# A nanobody on the helices of ribonuclease H

The nanobody covers a mostly helical surface of bacterial ribonuclease H, where aromatic and aliphatic side chains lie beside lysines and glutamines. All structures here are computed, and each change in binding is a prediction rather than a measurement.

Target sequence: MNEWEAYVDGSYYNHKVGYGAVIIHKNKVKSELFGSVPEEFSHSRQVGGELFAVIQVVKWCQKENITKITIYFDYWGIQKWVTGDWKTNISLTKNYTDFINHSPIQIHWQKVKSHSGNLWNQRADELAKKGANGIG

Starting nanobody: QVQLVESGGGLVQSGDSLRLSCTASGRSIRGSILGWYRQAPGKRRELVADINVNGVPDYADSVKGRFTISRDNTKDTVYLQMNSLKPEDTAVYYCNALYLKIIKEYWGKGTQVTVSS

Here is the predicted structure of the unmutated complex.
């Protein structure tokens, strides 16, 4: 199975928000994405960072012609807004939901388990902190 | 409603230069990620270059050192300066914009670039 995977995270530090993502194929890191987030995402703190990370992964897939990917996420809203299980009450989450739902990229959502000690989730967290600290 | 209109394509010889422009209407390009993609016959569309909201560019390996992407937010225009063109650069070139405030992506209709040997 030629599965593409991404681990996403957001970080809030010292009033700044960062995002991080690790993109993996065949158990190898293919790309690491990180940086600060636009002001529109900062008001939701680390959740805004995680949302922006997903958007960046989808854009990366488009640039690389990847049409199917599993996204490992931490905050339930990342999936539940897209599925409609949670109501989108503000423009940020509505626009995020519309973008994901109109994307041709098939996303399989996987909630990160709290006990996993997953190396890739840890790396995404490190990248998000770099982004929040202005490194990147 | 945003529209992206490419211009500047054409037929040139190997080694020539060409400058593509893409002008947006309907919404300022401020706060957008802009890019150029290309598609040759029988091939998948590929990234050529993109440029983020702060003007930081990124390039495909095949064009590094030969192509330069830039943006002019006052004219709502993104440019692609293509130097030292090769027959392998022959493709339809598409402009792309992702507007972050509304999280919405737009594509131009494309402009043909043909490089003869």

Numbering is sequential along each chain, with no antibody scheme. Every replacement is in the nanobody, and each mutant is made from and compared with the baseline, the best design so far.

## Along CDR3

Q: L100 in CDR3 rests against the target's F52. What does L100F do?

A: The predicted effect is positive, and L100F enters the baseline. The ring keeps F52 and also reaches the target's P38 and I55, so it probably covers this nonpolar patch more fully than leucine does.

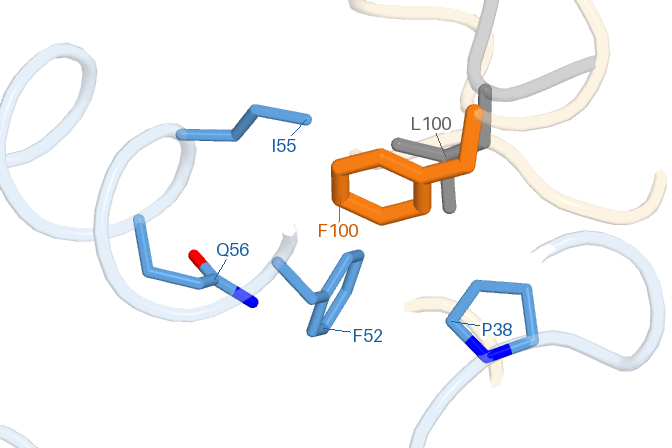
L100F beside the target's P38, F52, I55 and Q56, with the old side chain gray, the new one orange and the target's residues blue. Dashes in these pictures mark polar contacts in a single prediction; a bond that most other predictions lack is treated as absent in the text.

Q: E105 in CDR3 forms a salt bridge with the target's K59 and a hydrogen bond with its Q62. How does E105Q fare?

A: It brings a large predicted loss, with no reliable binding pose. Glutamine keeps the shape and can still form hydrogen bonds, which suggests that the negative charge facing K59 is what matters.

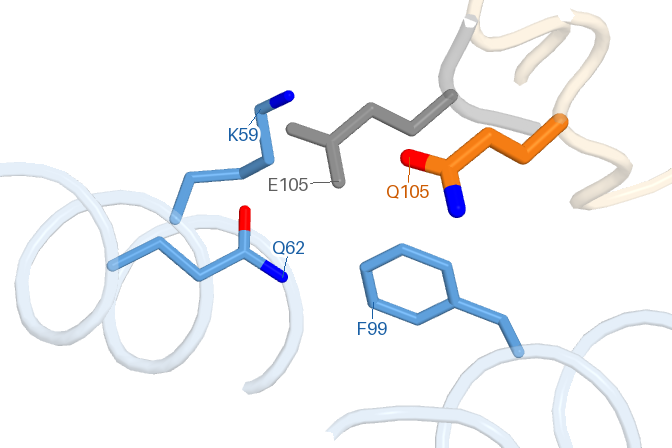
E105Q with the target's K59, Q62 and F99.

Q: K101 in CDR3 lies against the target's E40. What follows from K101L?

A: The mutant badly underperforms in silico and cannot be placed with confidence. Although lysine makes no salt bridge here, its positive charge may suit an acidic neighbour better than leucine's hydrocarbon does.

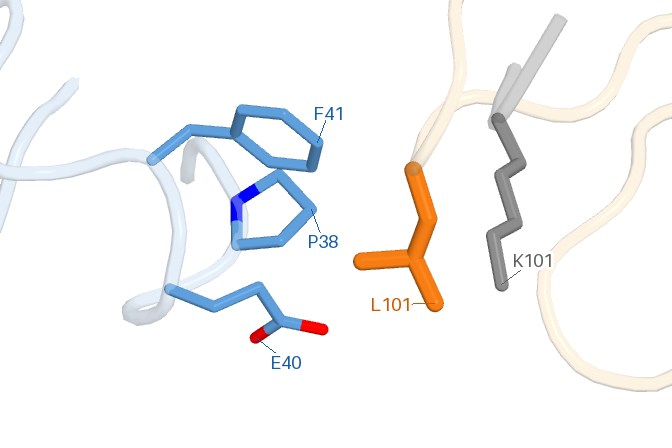
K101L with the target's P38, E40 and F41.

Q: I103 in CDR3 nestles among the target's F41, I55, N95, Y96 and F99. What about I103V?

A: This replacement is expected to hurt greatly, and no dependable complex emerges. Valine is just one carbon smaller, so this largely hydrophobic pocket seems to demand a close fit.

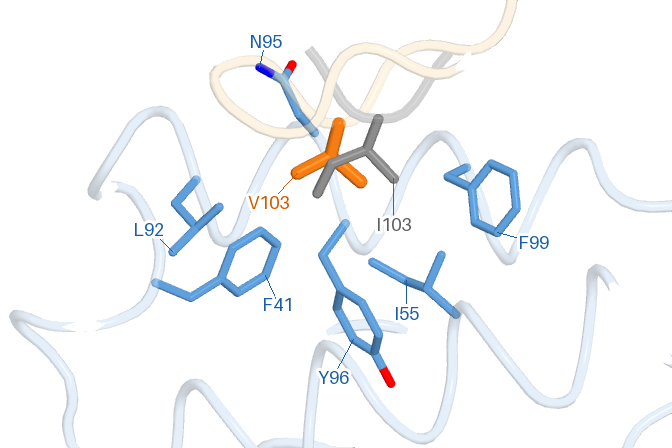
I103V among the target's F41, I55, L92, N95, Y96 and F99.

## Facing the target's Q56, K59 and K63

Q: I33 in CDR1 only grazes the target's Q56. What is the effect of I33S?

A: There is a predicted gain, and the baseline now carries L100F+I33S. Serine makes no consistent contact with the target, and a salt bridge between the nanobody's D58 and the target's K63 disappears. The contacts do not explain the gain, though shedding a poorly used hydrophobic group near a polar residue might contribute.

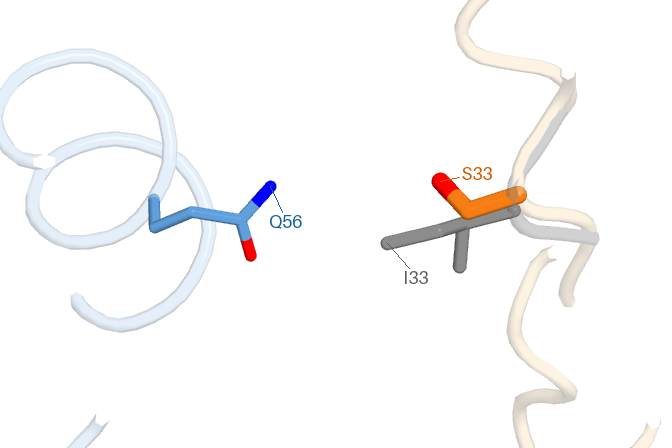
I33S with the target's Q56.

Q: D50 in CDR2 sits against the target's K63 and forms a salt bridge with it. Where does D50M lead?

A: The predicted effect is strongly negative, leaving the pose uncertain. Methionine could lie along the lysine's carbon chain, but it cannot pair with the charged tip, which is probably the more valuable interaction.

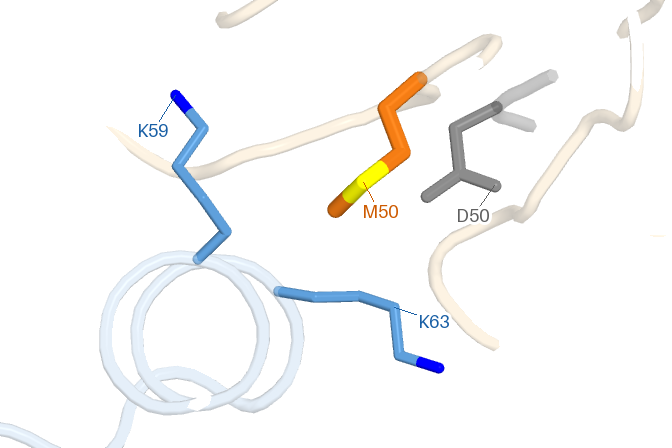
D50M with the target's K59 and K63.

Q: N96, at the base of CDR3, makes a hydrogen bond to the target's K59. How does N96G compare?

A: It underperforms by a wide margin in silico, without settling into a credible pose. Glycine removes the amide that meets K59 and makes the backbone more flexible; either could be responsible.

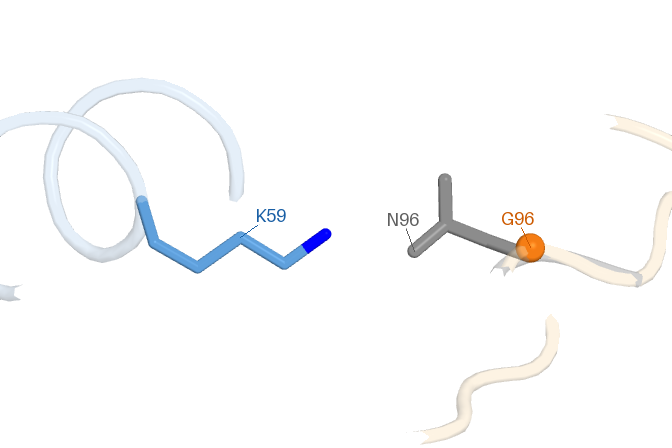
N96G with the target's K59.

## The aromatic patches and the target's K63

Q: In the current baseline, F100 in CDR3 contacts the target's P38 and F52. What happens with F100Y?

A: A large loss is predicted, and the nanobody's placement becomes unreliable. Tyrosine adds only a hydroxyl, which may crowd the site or become buried without a hydrogen-bonding partner.

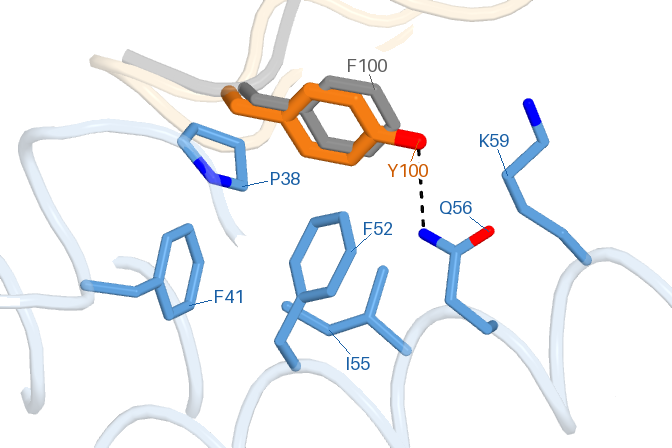
F100Y with the target's P38, F41, F52, I55, Q56 and K59.

Q: I103 still occupies the pocket lined by the target's F41, I55, N95, Y96 and F99. What does I103P do?

A: It is expected to hurt severely, and yields no trustworthy pose. Proline reaches less far, lacks a backbone NH and constrains the loop, so both pocket filling and CDR3 shape may suffer.

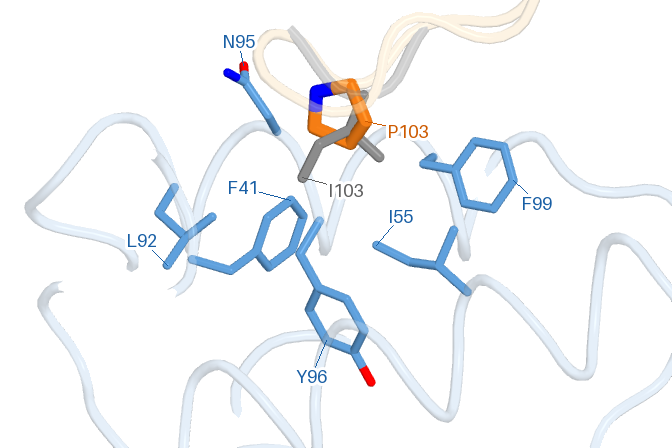
I103P among the target's F41, I55, L92, N95, Y96 and F99.

Q: D50 remains paired with the target's K63. How does D50N fare?

A: Again the predicted loss is large and the binding mode unresolved. Asparagine nearly matches aspartate in size but is neutral. Taken with D50M, this points to a need for the charge itself.

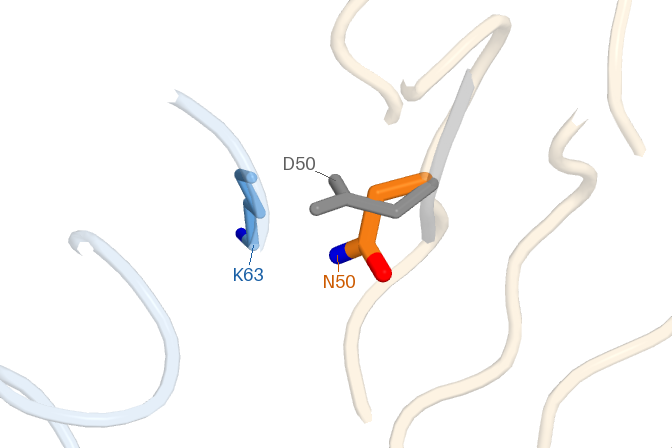
D50N with the target's K63.

## The nonpolar side chains of CDR3

Q: I102 in CDR3 just brushes the target's N95. What comes of I102V?

A: The predicted effect is about neutral, and the baseline keeps I102. Valine brushes N95 in the same way, suggesting a peripheral position. A hydrogen bond from the nanobody's framework Y37 to the target's Q62 drops out at no evident cost.

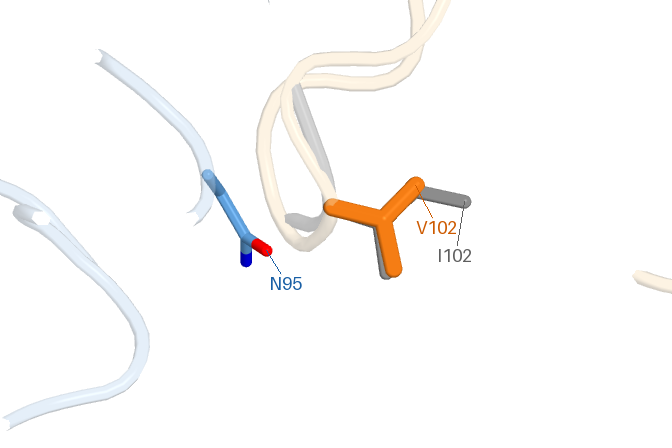
I102V with the target's N95.

Q: F100 lies on the target's P38 and F52. What is the result of F100N?

A: The mutant heavily underperforms in silico, with no convincing pose. A small polar amide probably covers this patch poorly, in keeping with a preference for the pure hydrocarbon of leucine or phenylalanine.

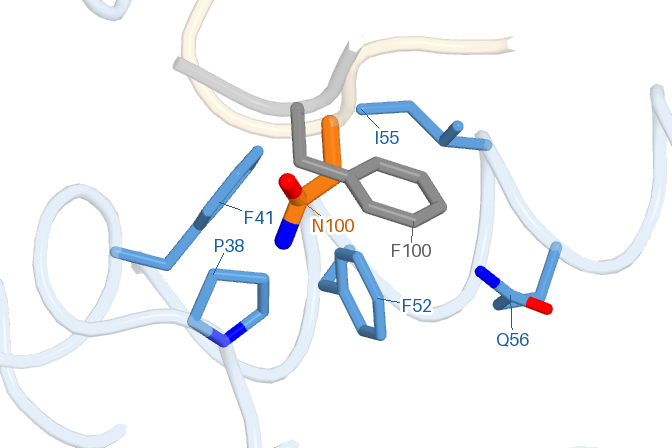
F100N with the target's P38, F41, F52, I55 and Q56.

Q: I103 touches the target's F41, I55, N95, Y96 and F99. What happens with its isomer, in I103L?

A: The predicted effect is sharply negative. Leucine keeps F41, I55, N95 and Y96 but loses F99, and the nanobody's Y37 loses its hydrogen bond to the target's Q62. Since I102V loses that bond with little effect, the likelier cause is leucine's different branching, which changes the fit at equal volume.

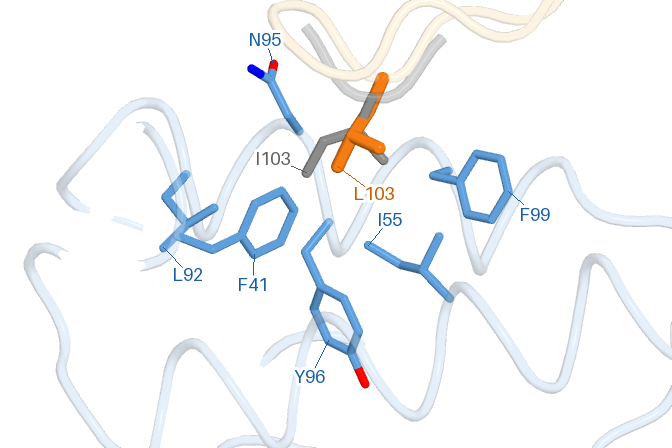
I103L among the target's F41, I55, L92, N95, Y96 and F99.

Q: Those neighbours of I103 include the target's aromatic F41, Y96 and F99. How does I103F do among them?

A: It gives a large predicted loss and no well-defined complex. The ring is probably too bulky or too flat for a pocket that also disfavors valine, proline and leucine.

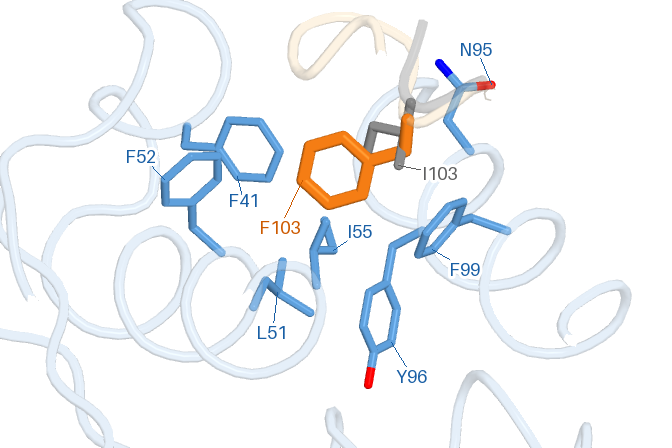
I103F among the target's F41, L51, F52, I55, N95, Y96 and F99.

Q: L98 in CDR3 leans on the target's F99. What does L98Y bring?

A: It is expected to hurt considerably, and the pose cannot be established. Tyrosine is larger and more polar, and may not fit where leucine does; this mutant alone cannot separate the two explanations.

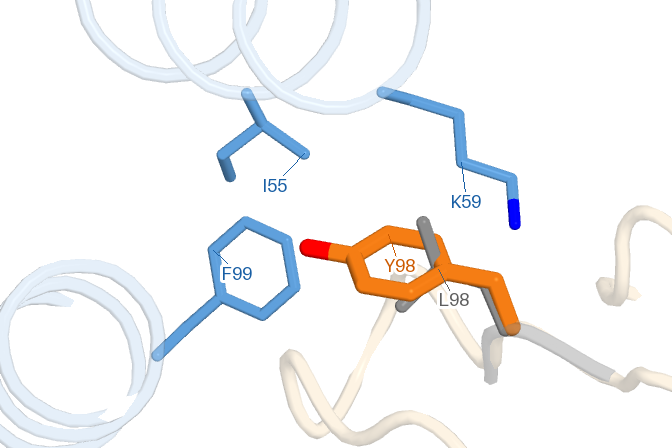
L98Y with the target's I55, K59 and F99.

## The whole interface

The best design carries L100F+I33S. It far outperforms the starting nanobody in silico, and its interface is predicted with confidence.

Final nanobody: QVQLVESGGGLVQSGDSLRLSCTASGRSIRGSSLGWYRQAPGKRRELVADINVNGVPDYADSVKGRFTISRDNTKDTVYLQMNSLKPEDTAVYYCNALYFKIIKEYWGKGTQVTVSS

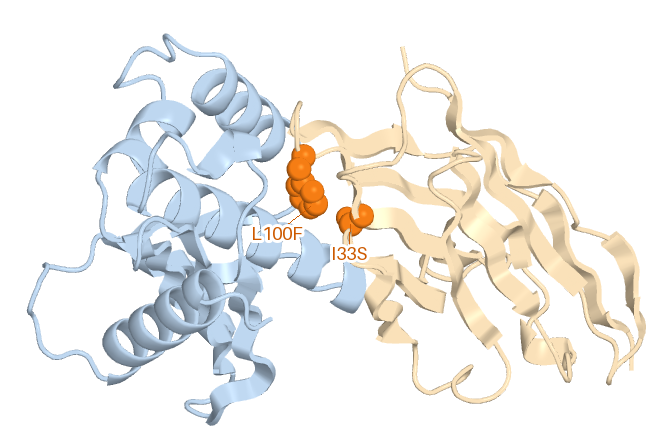
The final complex, with the target pale blue, the nanobody pale orange and the side chains that differ from the start as orange spheres.

The predictions favor closely fitted hydrocarbon side chains in CDR3: phenylalanine at 100 on the target's P38 and F52, leucine at 98 on its F99, and isoleucine at 103 among its F41, I55, N95, Y96 and F99. They also favor polar and charged partners nearby, with the nanobody's D50 facing the target's K63, E105 and N96 facing K59, and K101 beside E40. In the framework, the modelled contacts of Y37 with the target's K59 and Q62, R45 with N65, and L47 with K63 are untested by replacement.

At the edges, serine is preferred to isoleucine at 33, and 102 accepts isoleucine or valine. On these predictions, a binder should avoid neutralizing D50, K101 or E105, stripping the side chain from N96, putting polar groups at 100 or tyrosine at 98, and altering the size or branching of I103.